Researcher: The target is a ferredoxin from Pseudomonadota: MYVILTTKPDEFHTVMEDGVTSVESYDYIFYGRKRANFTIAQIDGAERITIVEDTPPNIVNKVPSKLFESFGTLEEARAELDTLTHYGSMDIELRLV

The starting nanobody is: EVQLVESGGGLVQPGGSLRLSCAASGFEGKSPTQHWVRQAPGKGLEWIGRIDDTGKADYAPSLKSLVTISRDNSKNTLYLQMNSLRAEDTATYYCVRFEYDDGGLMEFHWGQGTTVTVSS

Computed backbone of the complex, before any changes:
Amino acid sequence: MYVILTTKPDEFHTVMEDGVTSVESYDYIFYGRKRANFTIAQIDGAERITIVEDTPPNIVNKVPSKLFESFGTLEEARAELDTLTHYGSMDIELRLV
Amino acid sequence: EVQLVESGGGLVQPGGSLRLSCAASGFEGKSPTQHWVRQAPGKGLEWIGRIDDTGKADYAPSLKSLVTISRDNSKNTLYLQMNSLRAEDTATYYCVRFEYDDGGLMEFHWGQGTTVTVSS
Repeated sequence: MYVILTTKPDEFHTVMEDGVTSVESYDYIFYGRKRANFTIAQIDGAERITIVEDTPPNIVNKVPSKLFESFGTLEEARAELDTLTHYGSMDIELRLV
Repeated sequence: EVQLVESGGGLVQPGGSLRLSCAASGFEGKSPTQHWVRQAPGKGLEWIGRIDDTGKADYAPSLKSLVTISRDNSKNTLYLQMNSLRAEDTATYYCVRFEYDDGGLMEFHWGQGTTVTVSS
């Protein structure tokens, strides 16, 4: 099963722990500025996903993986990411990293 | 403004039953899929189940025979029915909604939680 994980600079990041494998990562560029990173990850037995807040007191959240929308194929995850990030005619770029 | 408020927690004897409620507001035009999650003292978060806007529910396999999730759309309220309660069901219970915001970013909405204590 595939999920889309987000890191937002200076706010939070998602940690790739055991059972979570990064497959593809994209920088989300909005009007020339990086707003986020989206990582399509494969969940293989991980019951929780770790999200770390990047502002004090730097809280670590271990969130059930079942809360995330999941996709059966990598192609489905790519299509959803494209849908989520292409909002009309805005100047948006997903840059493969 | 999105708000989720759980209620119905309390002390219950082993073998007993309890129904928790989650009142939701501020979700206009958003997906109504909602989850129940619990956290036992000193433990990590555990997913219980979810229900979508059509009323279709999905549960953690280990809890499937013990819990039922339902909703009342006229009251914008989610319910968790728990039966045959055991000491290990002692936890704080949360209703949770996950969605991507307008920019595609992950957004979690949590209630404050309601505490269930199962003790003889």

All structures and effects here are computed predictions, with no binding measurements behind them.

Numbering the nanobody sequentially, what comes of isoleucine in place of His35, methionine in place of Tyr100 and serine in place of Met106?

Modeller: Predicted binding is far weaker, so the starting design remains our template. The original side chains lie against target Leu67, Leu84 and Phe68, respectively. The variant cannot be placed reliably, and no single replacement can be blamed.

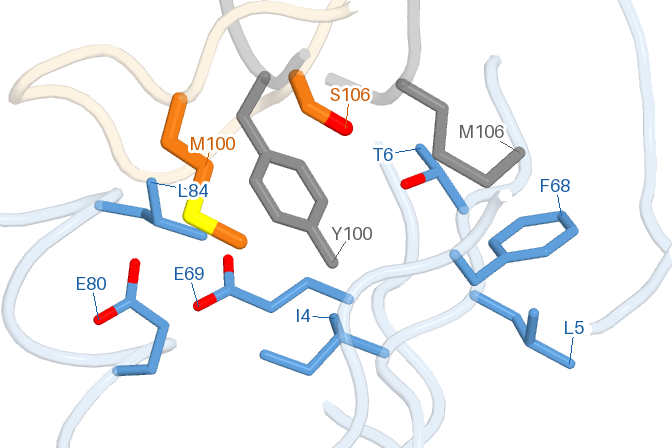
Serine in place of Met106 and methionine in place of Tyr100, overlaid on the template pose near target Phe68 and Leu84, with old side chains gray, new ones orange and target residues blue. Each close-up shows one of several predicted models, with close polar atoms joined by dashes; the text goes by what most predictions agree on, which may be fewer bonds.

Researcher: What about leucine in place of Arg50, in CDR2?

Modeller: It is expected to hurt badly. Arg50 hydrogen-bonds to the backbone of target Lys66, which leucine's side chain cannot do. No dependable pose remains, suggesting that this bond helps anchor the nanobody.

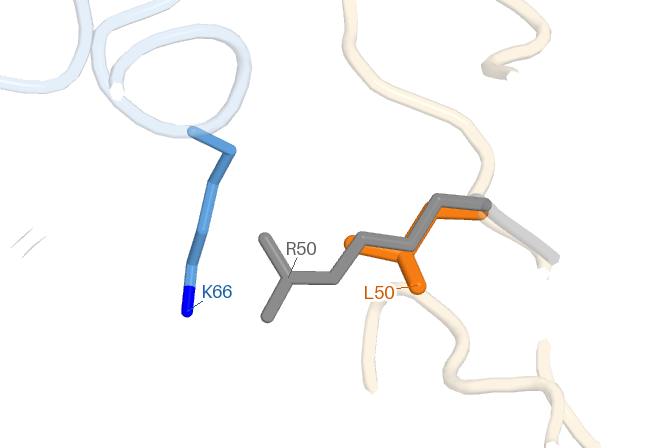
Leucine in place of Arg50, overlaid on the template pose beside target Lys66.

Researcher: And serine in place of Thr54?

Modeller: That is predicted to be about neutral. Neither residue keeps steady contact with the target, so the lost methyl group probably matters little. The template keeps threonine.

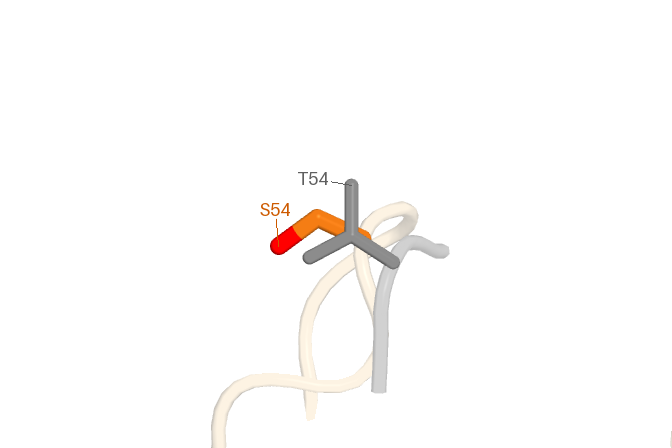
Serine in place of Thr54, with the template overlaid on the new pose.

Researcher: Glutamate in place of Arg50, with tyrosine in place of Gly103?

Modeller: The pair is predicted to be strongly deleterious, leaving no credible pose. Glutamate cannot donate the hydrogen bond to target Lys66 either. Gly103 only grazes target Tyr28, Phe38 and Leu84, and tyrosine's own effect is unresolved.

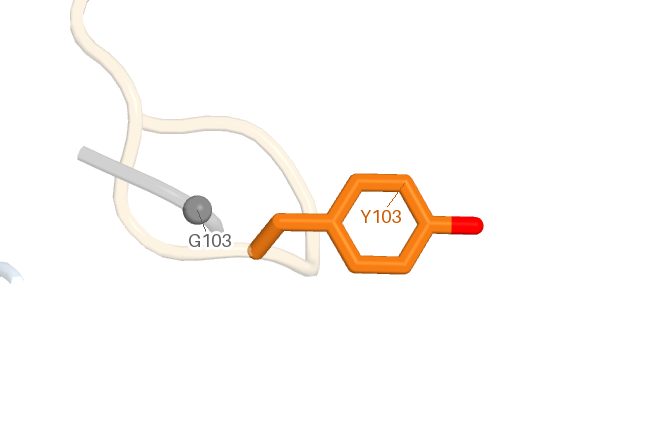
Tyrosine in place of Gly103, overlaid on the template pose.

Researcher: In CDR3, how about lysine in place of Tyr100, isoleucine in place of Gly103 and valine in place of Leu105?

Modeller: This step is predicted to strengthen binding and becomes the template. Ile103 rests against target Phe30 and Arg35 and makes a backbone hydrogen bond to Tyr28. Position 105 keeps target Phe38 but trades Thr6 and Lys8 for Tyr28 and Ala36, while binder Asp101 and Glu107 gain salt bridges to that lysine. These gains may outweigh the lost packing of position 100 on target Leu84, and of binder Phe98 on target Leu67 and Phe68.

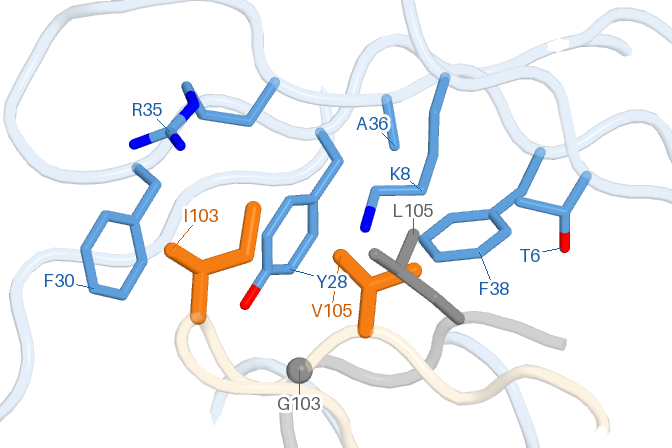
Valine in place of Leu105 and isoleucine in place of Gly103, among target Tyr28, Phe30, Arg35 and Phe38.

Researcher: Glutamate in place of Asp101, plus proline in place of Phe108?

Modeller: That is expected to be a far weaker binder, with no trustworthy pose. Glutamate keeps the charge that pairs with target Lys8. Proline removes the aromatic ring against target Leu67 and Phe68 and constrains the backbone, making it the likelier cause.

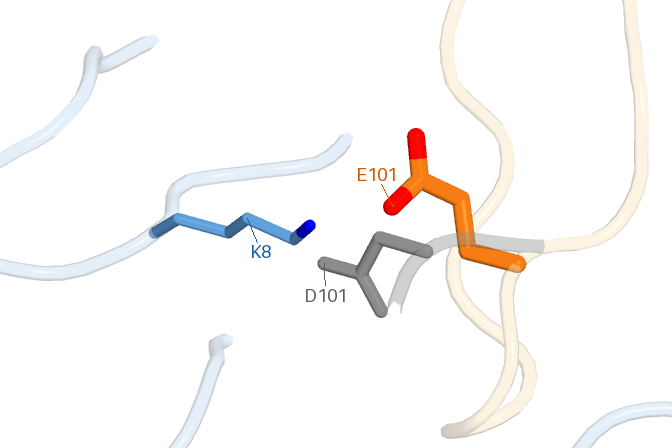
Glutamate in place of Asp101, beside target Lys8.

Researcher: What of threonine in place of Phe98 and tyrosine in place of Lys100?

Modeller: Predicted binding is stronger, and both are carried forward. Lys100 only brushes target Tyr87, whereas tyrosine hydrogen-bonds to target Glu69 and covers Leu84, so a ring with a polar tip seems to suit this spot. Thr98 just reaches target Leu67, replacing a phenylalanine that now lacks steady contact.

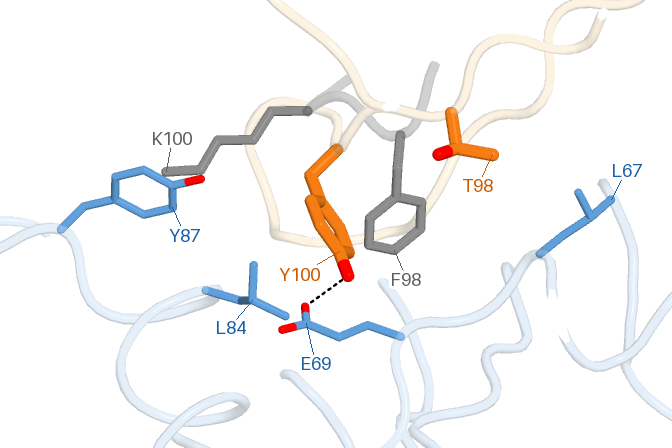
Tyrosine in place of Lys100 and threonine in place of Phe98, with target Leu67, Glu69 and Leu84.

Researcher: Tyrosine in place of His35, alanine in place of Val96, leucine in place of Ile103 and glutamate in place of Gly104?

Modeller: Together they are predicted to weaken binding greatly. His35 and Val96 both touch target Leu67, and resizing them may spoil that fit. Without a reliable pose, this cannot be separated from the other two replacements.

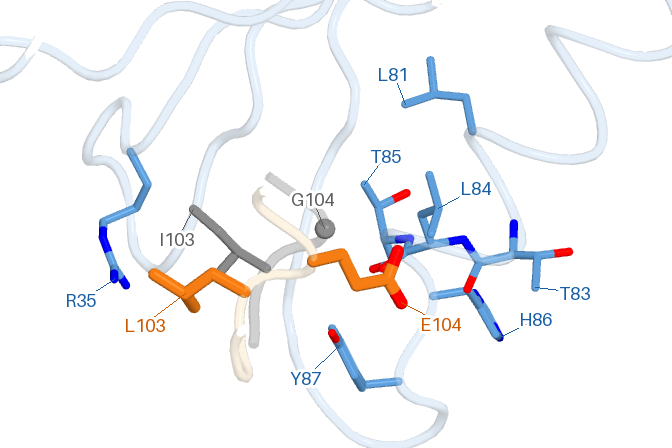
Leucine in place of Ile103 and glutamate in place of Gly104, overlaid on the template pose near target Arg35, Leu84 and Tyr87.

Researcher: Aspartate in place of Ile103, with serine in place of Gly104?

Modeller: This is expected to hurt. Asp103 forms salt bridges with target Lys8 and Arg35, and Ser104 hydrogen-bonds to the backbone of target Leu84. However, isoleucine's packing against target Tyr28 disappears, and binder Met106 leaves target Phe68. The new polar bonds may not repay the lost packing and the cost of shedding water.

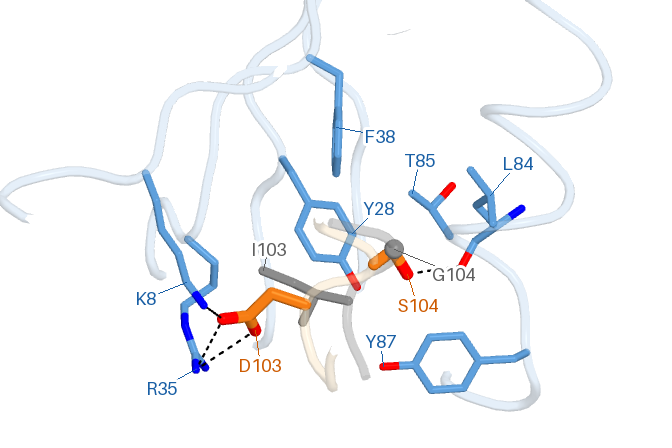
Aspartate in place of Ile103 and serine in place of Gly104, with target Lys8, Tyr28, Arg35 and Leu84.

Researcher: Tyrosine in place of Asp102, glycine in place of Val105, leucine in place of Met106 and tyrosine in place of Phe108?

Modeller: Predicted binding is much weaker, and the pose moves. Val105 fits against target Thr6, Lys8, Phe12 and Phe38, but glycine only skims the last. Tyr108 retains target Phe68 while losing Ile51 and Leu67. Reduced nonpolar packing is a plausible cause.

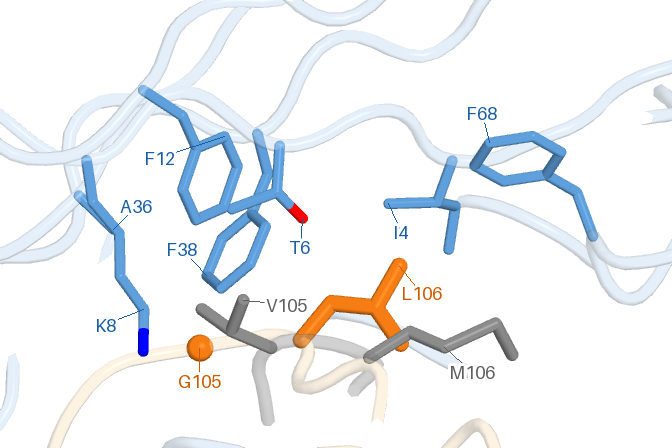
Glycine in place of Val105 and leucine in place of Met106, near target Thr6, Phe38 and Phe68.

Researcher: Tyrosine in place of Pro32, glutamate in place of Asp102, isoleucine in place of Val105 and leucine in place of Met106?

Modeller: The step is predicted to be beneficial, and all four enter the template. Ile105 keeps target Thr6, Lys8 and Phe38, and Leu106 keeps target Phe68. Position 32 has no steady contact either way, position 102 loses its backbone hydrogen bond to target Tyr87, and binder Asp101 loses its salt bridge. The contacts do not explain the gain.

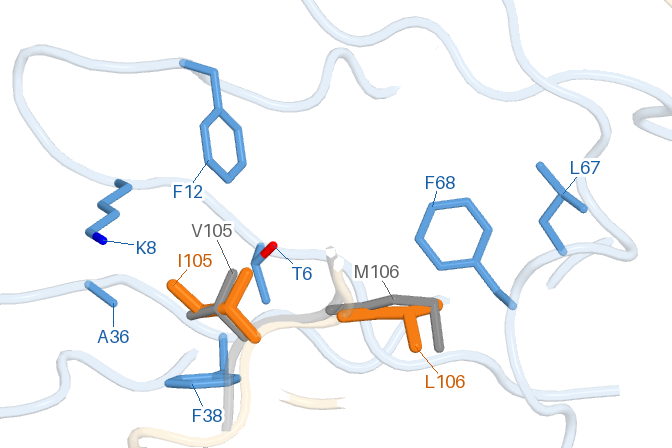
Isoleucine in place of Val105 and leucine in place of Met106, near target Thr6, Lys8, Phe38 and Phe68.

Researcher: How do glutamate in place of Tyr100 and glutamine in place of Leu106 fare?

Modeller: They are expected to hurt severely. Glu100 gives up tyrosine's contacts with target Glu69 and Leu84 and sits near target Glu80, which probably repels it. Polar Gln106 loses leucine's contact with target Phe68.

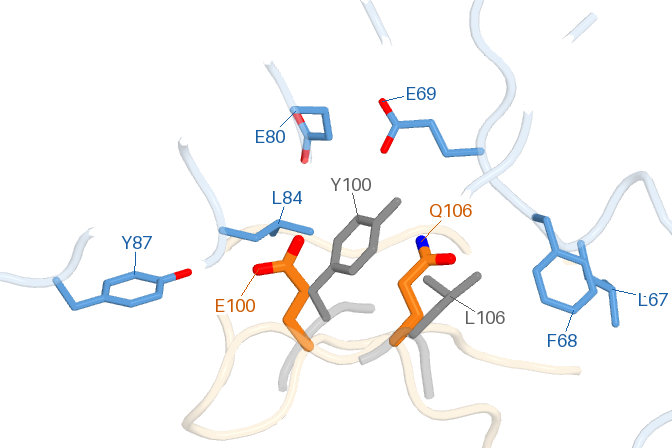
Glutamate in place of Tyr100 and glutamine in place of Leu106, with target Phe68, Glu69, Glu80 and Leu84.

Researcher: Tryptophan in place of Leu106 and leucine in place of Phe108?

Modeller: That is expected to be a weaker binder. Trp106 still meets target Phe68, but Leu108 loses it and scarcely reaches target Ile51 and Leu67, perhaps being too small to span the patch. Binder Tyr100 also loses its hydrogen bond.

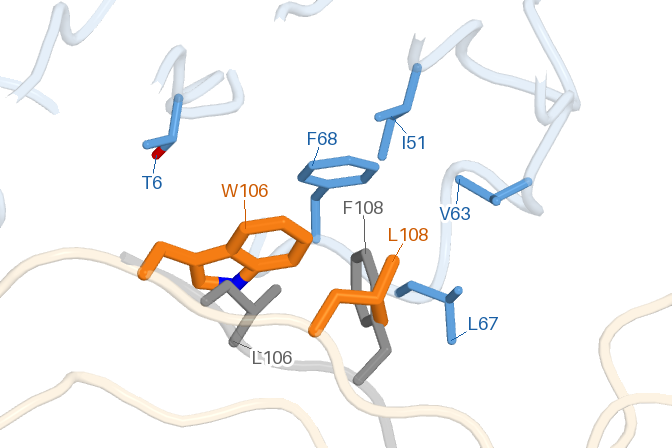
Leucine in place of Phe108 and tryptophan in place of Leu106, near target Ile51, Leu67 and Phe68.

Researcher: And glutamate in place of Asp101 with alanine in place of Phe108?

Modeller: Predicted binding is far weaker, without a convincing pose. Asp101 now hardly contacts target Lys8, so losing the ring against target Ile51, Leu67 and Phe68 looks more important, although no step tests the glutamate alone.

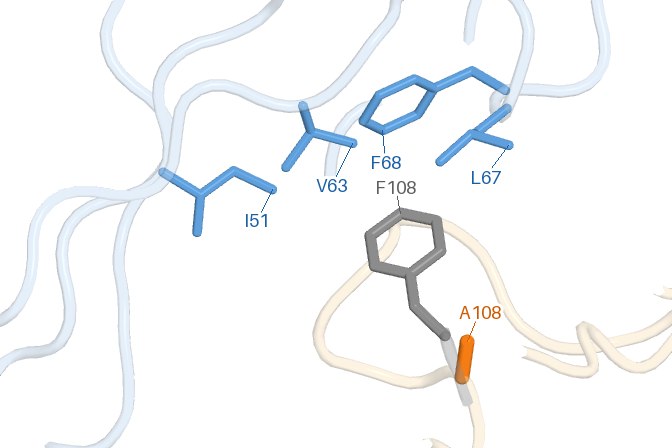
Alanine in place of Phe108, facing target Ile51, Val63, Leu67 and Phe68.

Researcher: Alanine in place of His35, glutamine in place of Thr98 and asparagine in place of Leu106?

Modeller: These are predicted to be highly deleterious, and placement becomes uncertain. All three positions adjoin target Leu67 or Phe68, a hydrophobic surface that tiny or amide side chains probably cover poorly.

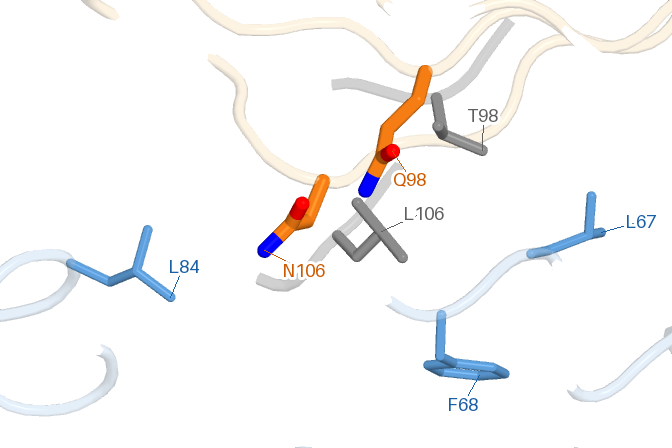
Asparagine in place of Leu106 and glutamine in place of Thr98, overlaid on the template pose near target Leu67, Phe68 and Leu84.

Researcher: What about arginine in place of Glu107?

Modeller: It is expected to help and is kept. Glu107 has no steady target contact in this template, whereas arginine forms a salt bridge with target Glu11. That apparently outweighs the nearby positive charge of target Lys8.

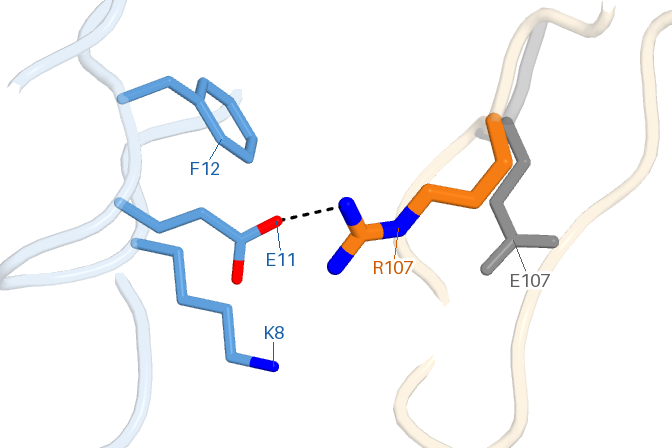
Arginine in place of Glu107, beside target Lys8, Glu11 and Phe12.

Researcher: Which design is best overall?

Modeller: That one, with far stronger predicted binding than the start. It carries Tyr32, Thr98, Glu102, Ile103, Ile105, Leu106 and Arg107, with Tyr100 restored: EVQLVESGGGLVQPGGSLRLSCAASGFEGKSYTQHWVRQAPGKGLEWIGRIDDTGKADYAPSLKSLVTISRDNSKNTLYLQMNSLRAEDTATYYCVRTEYDEIGILRFHWGQGTTVTVSS

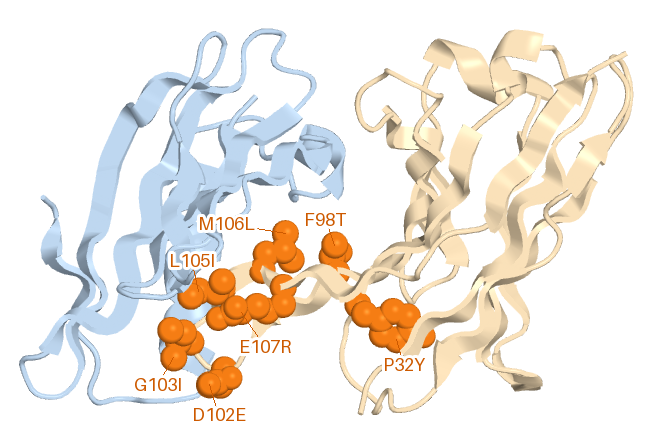
The whole final complex, with the target pale blue, the binder pale orange and side chains that differ from the start as orange spheres.

Researcher: What does this target want from a binder?

Modeller: The predictions favor covering target Leu67 and Phe68 with binder His35, Val96, Leu106, Phe108 and Trp110, while framework Val37, Leu45 and Trp47 surround target Pro64. They favor arginine at 50 for the backbone of target Lys66, and at 107 for target Glu11, each supported by a lone replacement.

Combined steps point to tyrosine at 100 for target Glu69 and Leu84, and branched hydrophobic side chains at 103 and 105 for target Tyr28 and Phe38. The predictions argue against replacing Arg50 or Phe108, acids at 100 or 103, glycine at 105 and small or amide polar residues at 106, though most of that evidence comes from grouped replacements.